# Fitting a minibinder to orotidine 5'-phosphate decarboxylase

The target is a gammaproteobacterial orotidine 5'-phosphate decarboxylase, an enzyme of pyrimidine biosynthesis. The site is a largely hydrophobic patch with a polar rim, built from helices and neighboring strands.

Target sequence: MKTKKVHSILHNVIDPSSCRLKIGKEMFTRFGPQFVTQLQQQGFDIFLDLKFHDIPNTVARAVAAAADLGVWMVNVHASGGSRMMRAAKESLSSFGKEAPLLTAVTVLTSMDQSDLH

Starting binder: RFRVEEYRRNGRRVAVIYDENDRPLVIIFRDGNRVDRLYFLDRDGRVLEAFYFDEDGEIYRERRYN

This is the structural model for those sequences.
Amino acid sequence: MKTKKVHSILHNVIDPSSCRLKIGKEMFTRFGPQFVTQLQQQGFDIFLDLKFHDIPNTVARAVAAAADLGVWMVNVHASGGSRMMRAAKESLSSFGKEAPLLTAVTVLTSMDQSDLH
Amino acid sequence: RFRVEEYRRNGRRVAVIYDENDRPLVIIFRDGNRVDRLYFLDRDGRVLEAFYFDEDGEIYRERRYN
């Protein structure tokens, strides 16, 4: 593959033509993981917005399952505590650079930050 | 299984994702190779939610329907 063609292909892969969508509890419950896969095949990066909140082992397994789907981002509730969040992060270690972004939602994040300061 | 069909309308690419009962579930409007809009549909074919994408592929508008 010539340099110009390789650059064009990489540009298309990196170009934000791959759009980002948030799939929450309702859509995921209704349509399941196969729907997420279909959207990803259409070029979307999926934020799987399920806000996992459970005992650490359960959250770790759920986060790993999301990683297996190839989602761009997944989240947990920070109110689940440090053990839960550590378990979630550790479950992603085997995925390396292909792991989804892992974010946490807090009560403070869900509330207006100006009200707390 | 989700079936996908692609149509061309006035030079625009339109993809439709159907559910297993052949009902349209998602409609994707492309401008060239980039996504311009996406509609999620309910079981009656009404738009539940629309997403609008800028030139960088970021959502700049979301609209929910009753």

The 66-residue binder lays its strands across the target's Leu21, Met27, Phe31, Phe35 and Phe44, with polar links to Arg20 and Gln42 at the rim. All structures and binding outcomes here are computational estimates, and none has been measured. Each mutant is made from, and compared with, the best design so far, the incumbent. Substituted residues always belong to the binder.

## Mutant 1: Arg1

With tryptophan in place of Arg1, the binder is predicted to grip the target less tightly. The arginine only brushes the target's Gln34, and the mutant cannot be placed reliably. So faint a contact does not explain the loss, and the starting design stays.

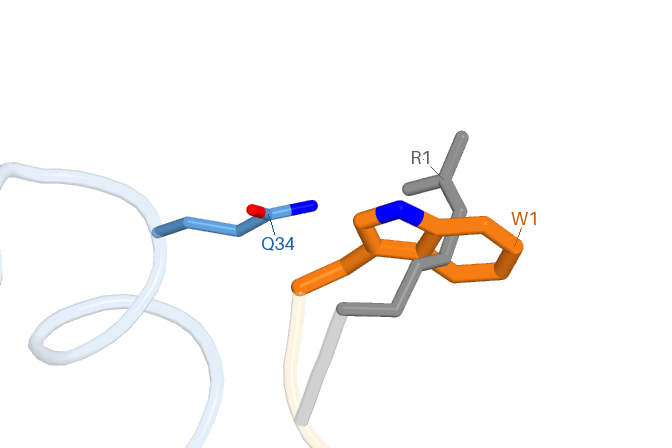
Tryptophan in place of Arg1 near target Gln34, overlaid on the earlier pose, with the old side chain gray, the new one orange and target residues blue. In every panel, a dashed line is a polar contact in that particular model; the description keeps to bonds found in a majority of the models.

## Mutant 2: Val4, Leu25 and Val26

Our model estimates that threonine in place of Val4, valine in place of Leu25 and alanine in place of Val26 greatly boost binding. Val4 only grazed the target's Gln38 and Gln42, whereas the threonine hydrogen-bonds to Gln38. Val25 still rests against target Phe31 and Phe35, and Ala26 against Phe35.

Elsewhere, binder Ile17 now reaches target Phe35, binder Leu38 reaches target Leu21, and binder Leu48 reaches target Arg30. The smaller side chains may let the sheet settle closer, though the credit cannot be divided. All three substitutions pass into the new incumbent.

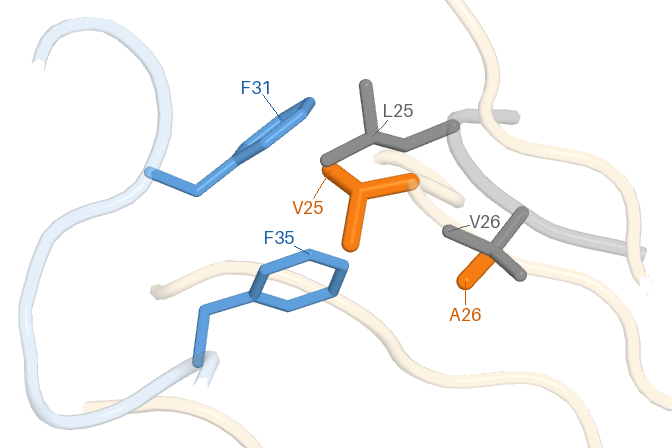
Valine in place of Leu25 and alanine in place of Val26, with target Phe31 and Phe35.

## Mutant 3: Glu55

Predicted affinity with aspartate in place of Glu55 turns out essentially unchanged. The glutamate skims the target's Ser17, and the shorter acid finds no steady partner. This loop contact seems to matter little, and the incumbent stays.

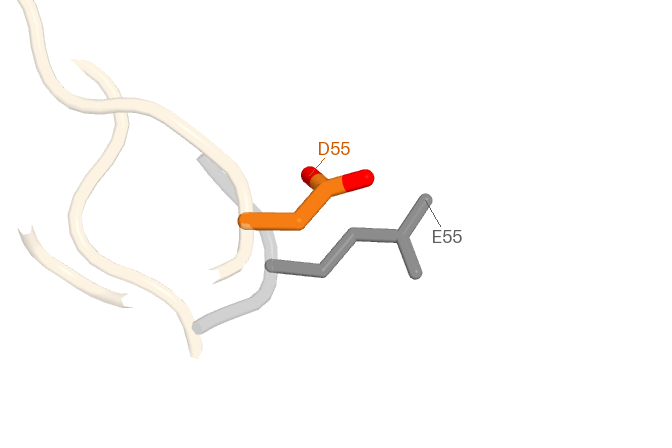
Aspartate in place of Glu55, with no target residue near enough to draw.

## Mutant 4: Ile28, Arg30 and Phe53

Binding with tryptophan in place of Ile28, serine in place of Arg30 and serine in place of Phe53 is computed to be far weaker. In the incumbent, Ile28 lies against target Gln42 and Phe44, binder Arg30 hydrogen-bonds to Gln42, including its backbone, and Phe53 covers target Cys19 and Phe44. The mutant has no trustworthy pose. Serine offers neither arginine's reach nor phenylalanine's surface, and tryptophan may crowd the spot.

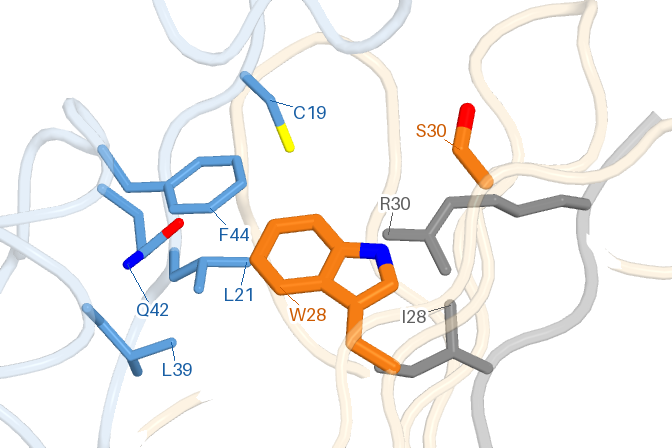
Tryptophan in place of Ile28 and serine in place of Arg30, with target Cys19, Leu21, Leu39, Gln42 and Phe44.

## Mutant 5: Phe2, Leu38 and Leu48

The form with alanine in place of Phe2, isoleucine in place of Leu38 and lysine in place of Leu48 is expected to grip far less tightly. Its placement is uncertain. Phe2 had lain along the target's Gln34, Phe35 and Gln38, Leu38 against its Leu21 and Phe44, and Leu48 against its Met27 and Arg30. Losing the ring, shifting a branch point or bringing positive charge toward that arginine could each contribute.

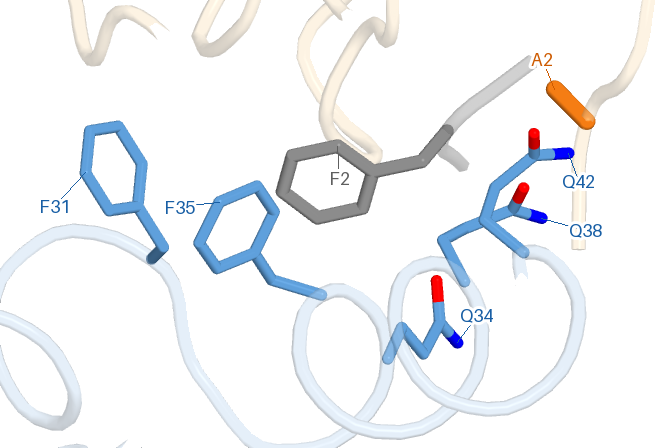
Alanine in place of Phe2, overlaid on the earlier pose, with target Phe31, Gln34, Phe35, Gln38 and Gln42.

## Mutant 6: Ile28, Leu38 and Leu48

Our model estimates that valine in place of Ile28, methionine in place of Leu38 and phenylalanine in place of Leu48 sharply diminish binding. All are hydrophobic swaps at residues touching target Phe44 or Met27, yet no dependable pose remains. I read this as a demand for shape as well as hydrophobicity, without knowing which position objects.

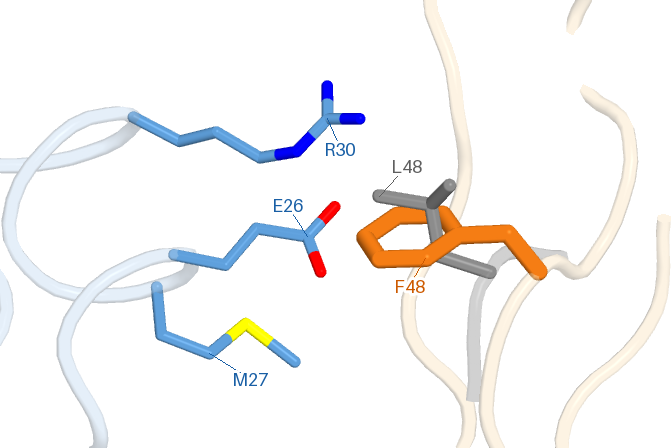
Phenylalanine in place of Leu48, with target Glu26, Met27 and Arg30.

## Mutant 7: Phe2, Val25 and Ile28

Modelled affinity with histidine in place of Phe2, threonine in place of Val25 and leucine in place of Ile28 turns out much lower. The mutant's position is unresolved. Histidine and threonine roughly preserve shape but put polar atoms where the incumbent meets target Phe35 and, through Val25, Phe31. That plausibly costs hydrophobic contact, though leucine's different branching beside target Phe44 could also matter.

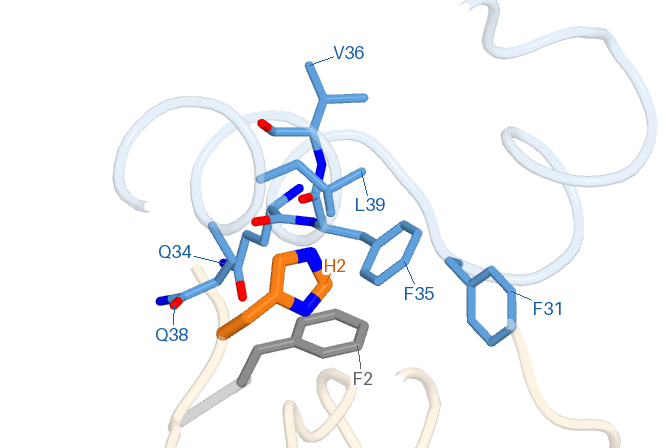
Histidine in place of Phe2, overlaid on the earlier pose, with target Phe31, Gln34, Phe35, Val36, Gln38 and Leu39.

## Mutant 8: Phe2, Gly57 and Ile59

Binding with methionine in place of Phe2, lysine in place of Gly57 and asparagine in place of Ile59 is predicted to be weaker. The binder adopts a different pose. Met2 meets target Ile9 instead of the Phe35 helix, Lys57 grazes target Lys22, and Asn59 forms a backbone-to-backbone hydrogen bond with target Leu108. Gly57 and Ile59 had only skimmed the region around target Arg20. The new contacts apparently cannot make up for the old arrangement.

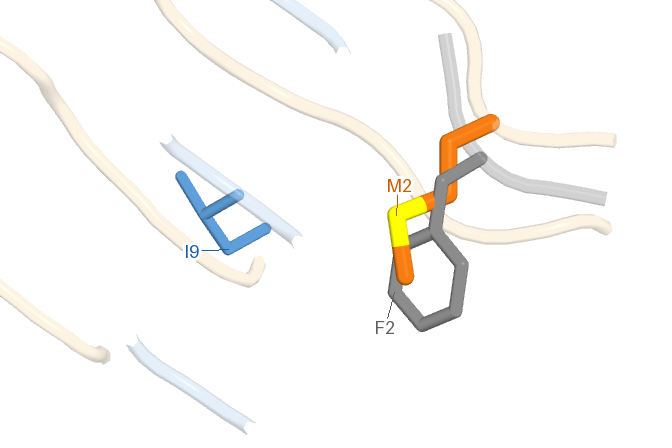
Methionine in place of Phe2 with target Ile9, the old binder overlaid on the new pose.

## Mutant 9: Phe2, Arg30 and Gly57

The form with leucine in place of Phe2, tyrosine in place of Arg30 and valine in place of Gly57 grips far less tightly in the prediction. No convincing pose emerges. Leucine lacks the flat ring that met target Phe35, tyrosine is unlikely to reproduce arginine's hydrogen bonds to target Gln42, and valine adds bulk where the loop passes target Ser17 through Arg20. Any of these might be responsible.

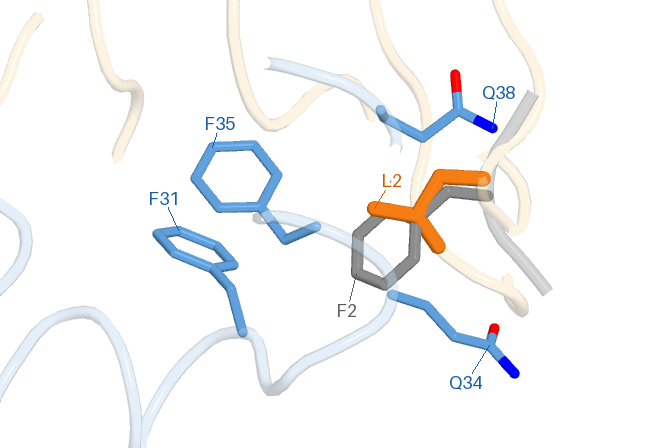
Leucine in place of Phe2, overlaid on the earlier pose, with target Phe31, Gln34, Phe35 and Gln38.

## Mutant 10: Arg64

Our model estimates that glutamine in place of Arg64 leaves binding about the same. The salt bridge to target Glu26 disappears, and glutamine makes no lasting contact. Ion pairs at a rim often earn little because water competes for both partners, which may be the case here. The incumbent keeps its arginine.

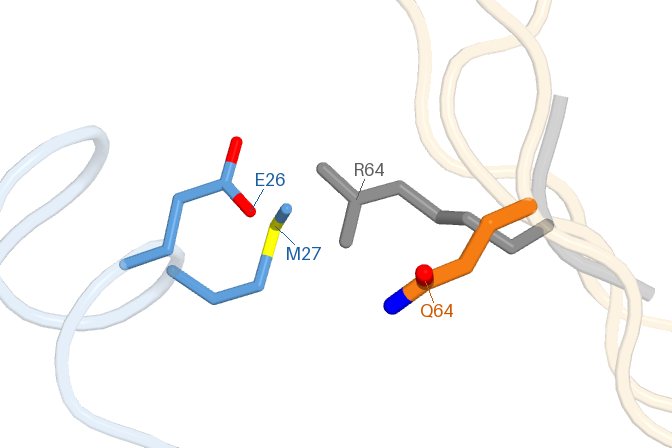
Glutamine in place of Arg64, with target Glu26 and Met27.

## Mutant 11: Ala26, Leu41 and Asp56

Computed affinity with tyrosine in place of Ala26, tryptophan in place of Leu41 and threonine in place of Asp56 turns out far lower. The mutant cannot be docked with confidence. Ala26 sat against target Phe35, while Leu41 only grazed target Phe31, and Asp56 target Ser17 and Ser18. I suspect crowding by the new rings, especially where just a methyl group stood before.

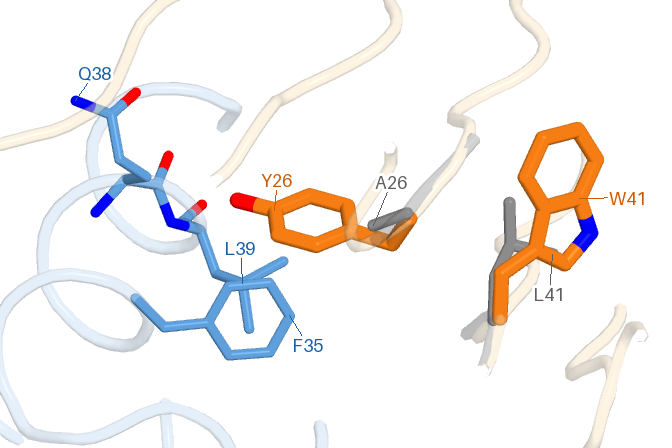
Tyrosine in place of Ala26 and tryptophan in place of Leu41, overlaid on the earlier pose, with target Phe35, Gln38 and Leu39.

## Mutant 12: Arg34, Phe40 and Phe53

Binding with glutamate in place of Arg34, glutamine in place of Phe40 and tyrosine in place of Phe53 is expected to be much weaker. No reliable complex results. Arg34 had no steady partner, but Phe40 nestled among the target's Ile23, Met27, Phe35 and Leu39, surroundings that offer an amide little. It is the likeliest culprit, although tyrosine also brings a hydroxyl toward target Cys19 and Phe44.

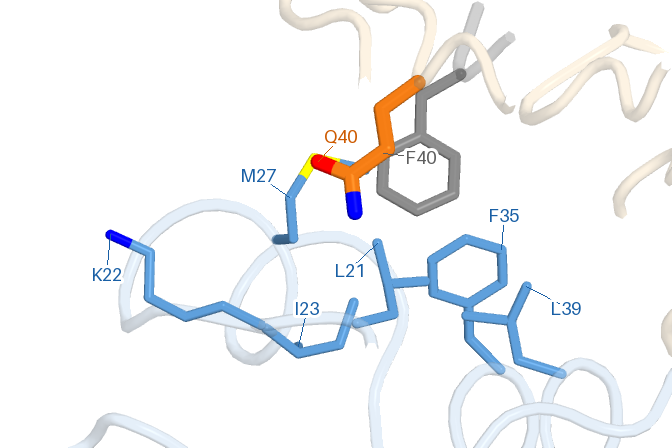
Glutamine in place of Phe40, with target Leu21, Lys22, Ile23, Met27, Phe35 and Leu39.

## Mutant 13: Thr4, Glu6 and Arg64

The form with alanine in place of Thr4, tryptophan in place of Glu6 and alanine in place of Arg64 is modelled as gripping far less tightly. Its pose is ill defined. Thr4's hydroxyl is gone from beside target Gln38, and a bulky ring replaces the glutamate that skimmed target Gln42. These seem likelier causes than losing the bridge to target Glu26, which mutant 10 could spare.

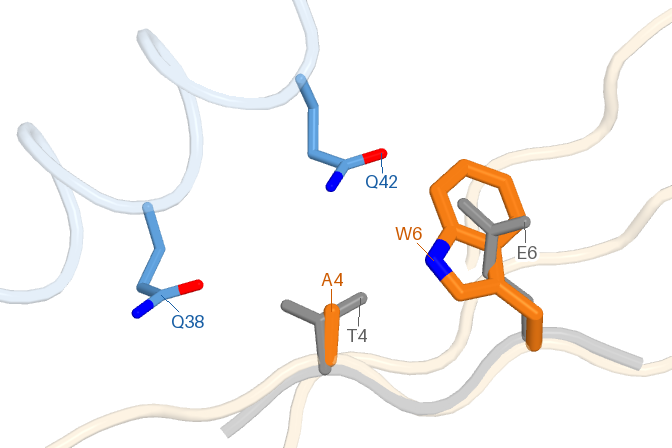
Alanine in place of Thr4 and tryptophan in place of Glu6, overlaid on the earlier pose, with target Gln38 and Gln42.

## Mutant 14: Thr4, Ile17 and Leu41

Our model estimates that leucine in place of Thr4, phenylalanine in place of Ile17 and tryptophan in place of Leu41 severely diminish binding. The pose is again uncertain. Leucine's side chain cannot hydrogen-bond to target Gln38, and the rings enlarge residues that met target Phe35 and Gln38 (Ile17) or brushed Phe31 (Leu41). Together they may hold the sheet off the helices.

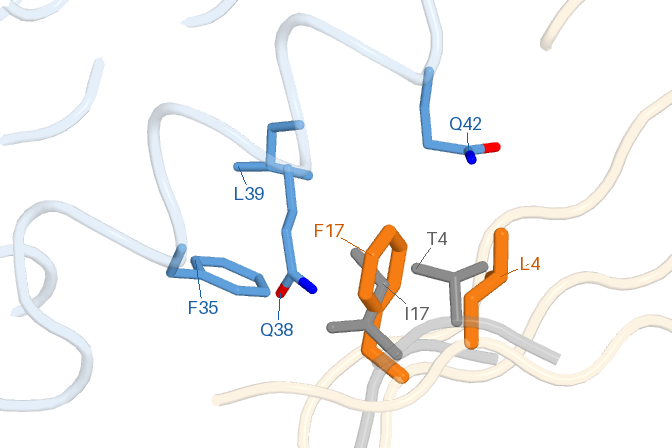
Phenylalanine in place of Ile17 and leucine in place of Thr4, with target Phe35, Gln38, Leu39 and Gln42.

## Mutant 15: Phe2

Predicted affinity with aspartate in place of Phe2 turns out far lower. This substitution alone leaves the binder without a credible pose. A small, charged carboxylate is a poor stand-in for a ring spread over target Gln34, Phe35 and Gln38. A need for that broad nonpolar surface would also fit the earlier mutants with alanine, histidine, methionine or leucine here.

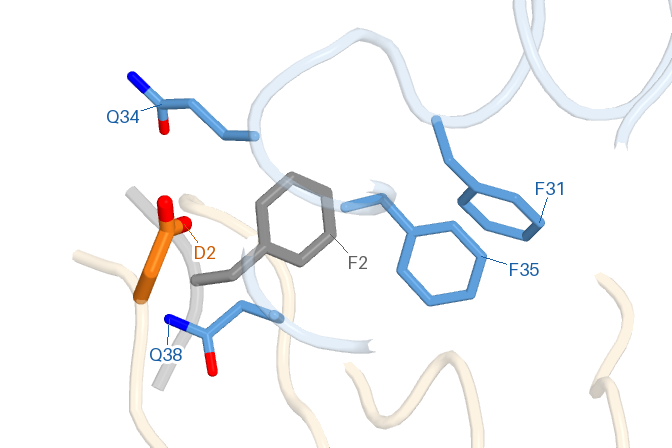
Aspartate in place of Phe2, overlaid on the earlier pose, with target Phe31, Gln34, Phe35 and Gln38.

## Mutant 16: Ile59

Binding with valine in place of Ile59 is computed to be stronger. Isoleucine lightly touched target Arg20 and Leu21, and valine keeps only the touch on Arg20. Nearby, binder Gly57 gains a backbone-to-backbone hydrogen bond with Arg20. Trimming one carbon probably lets the loop approach the target's strand. This mutant becomes the incumbent.

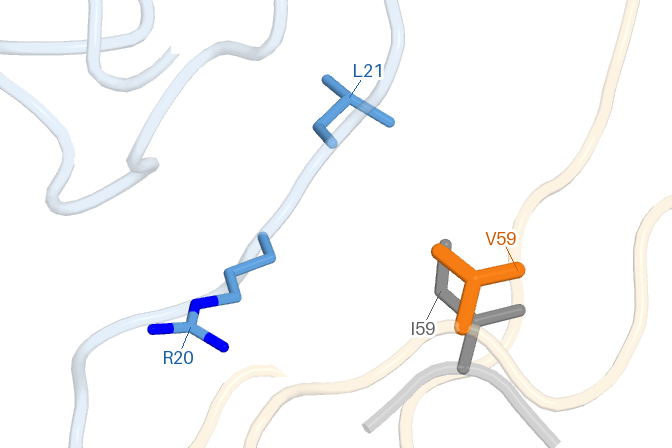
Valine in place of Ile59, with target Arg20 and Leu21.

## Mutant 17: Phe2, Leu48 and Arg64

The form with histidine in place of Phe2, alanine in place of Leu48 and tyrosine in place of Arg64 is predicted to grip much less tightly. It finds no well-defined seat. The substitutions alter the contact with target Phe35, shorten the side chain covering target Met27 and Arg30, and remove the charge paired with target Glu26. Given mutants 10 and 15, I suspect the nonpolar losses most.

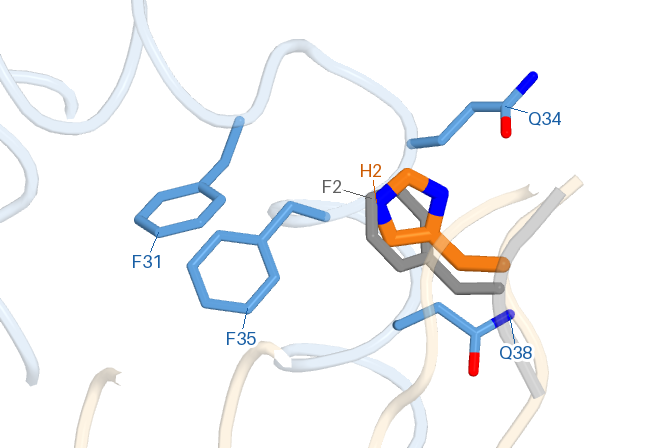
Histidine in place of Phe2, with target Phe31, Gln34, Phe35 and Gln38.

## Mutant 18: Val35, Asp36 and Glu55

Our model estimates that isoleucine in place of Val35, glutamate in place of Asp36 and arginine in place of Glu55 boost binding. Ile35 keeps the valine's partners, target Cys19 and Phe44, and its extra carbon may fill the space better. Positions 36 and 55 have no steady contact before or after, so the contacts leave the gain largely unexplained. All three substitutions are carried forward.

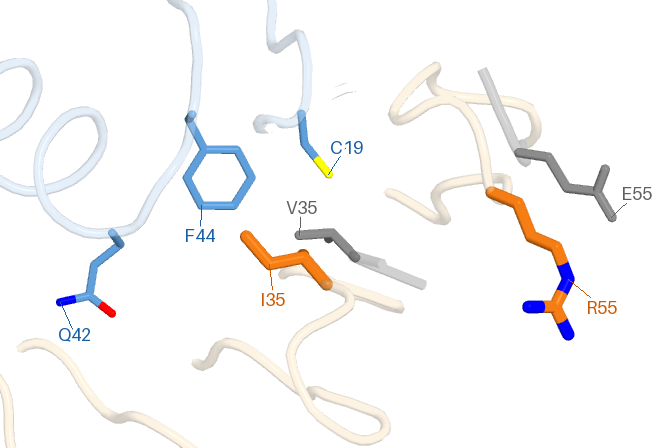
Isoleucine in place of Val35 and arginine in place of Glu55, with target Cys19, Gln42 and Phe44.

## What this target wants

Mutant 18 is the best design overall, with a confidently modelled interface and predicted binding far stronger than at the start.

Final binder: RFRTEEYRRNGRRVAVIYDENDRPVAIIFRDGNRIERLYFLDRDGRVLEAFYFDRDGEVYRERRYN

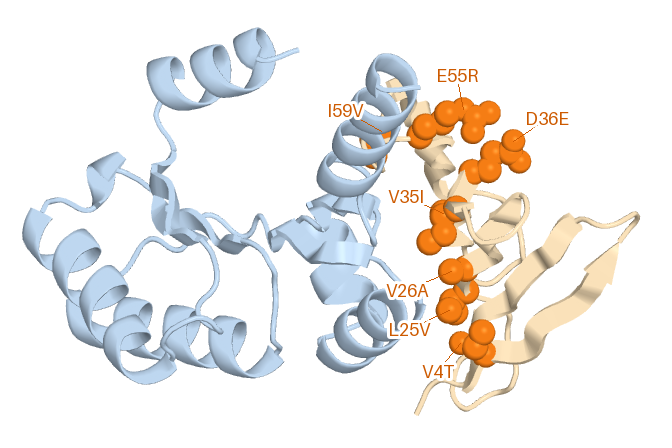
The final complex, with the target pale blue, the binder pale orange and side chains that differ from the start as orange spheres.

The predictions favor a closely fitted hydrophobic face. Around the target's Phe35, the binder presents aromatic Phe2 and Phe40, aliphatic Ile17, and small Val25 and Ala26. Over the target's Cys19, Leu21 and Phe44, it sets branched Ile28, Ile35 and Leu38 alongside the rings of Phe51 and Phe53, while its Leu48 covers target Met27 and Arg30. Of these, only Phe2 is tested alone, so the other preferences are less certain.

At the rim, the favored design hydrogen-bonds from its Thr4 to target Gln38 and from its Arg30 to target Gln42. A compact Val59 accompanies the backbone bond from Gly57 to target Arg20, which also pairs with binder Glu58. The salt bridge from binder Arg64 looks dispensable, perhaps because that arginine also lies near the like charge of target Arg30.

The predictions argue against putting polar or charged groups into the hydrophobic face, adding large rings where smaller residues already fit, and assuming that one hydrophobic side chain can stand in for another.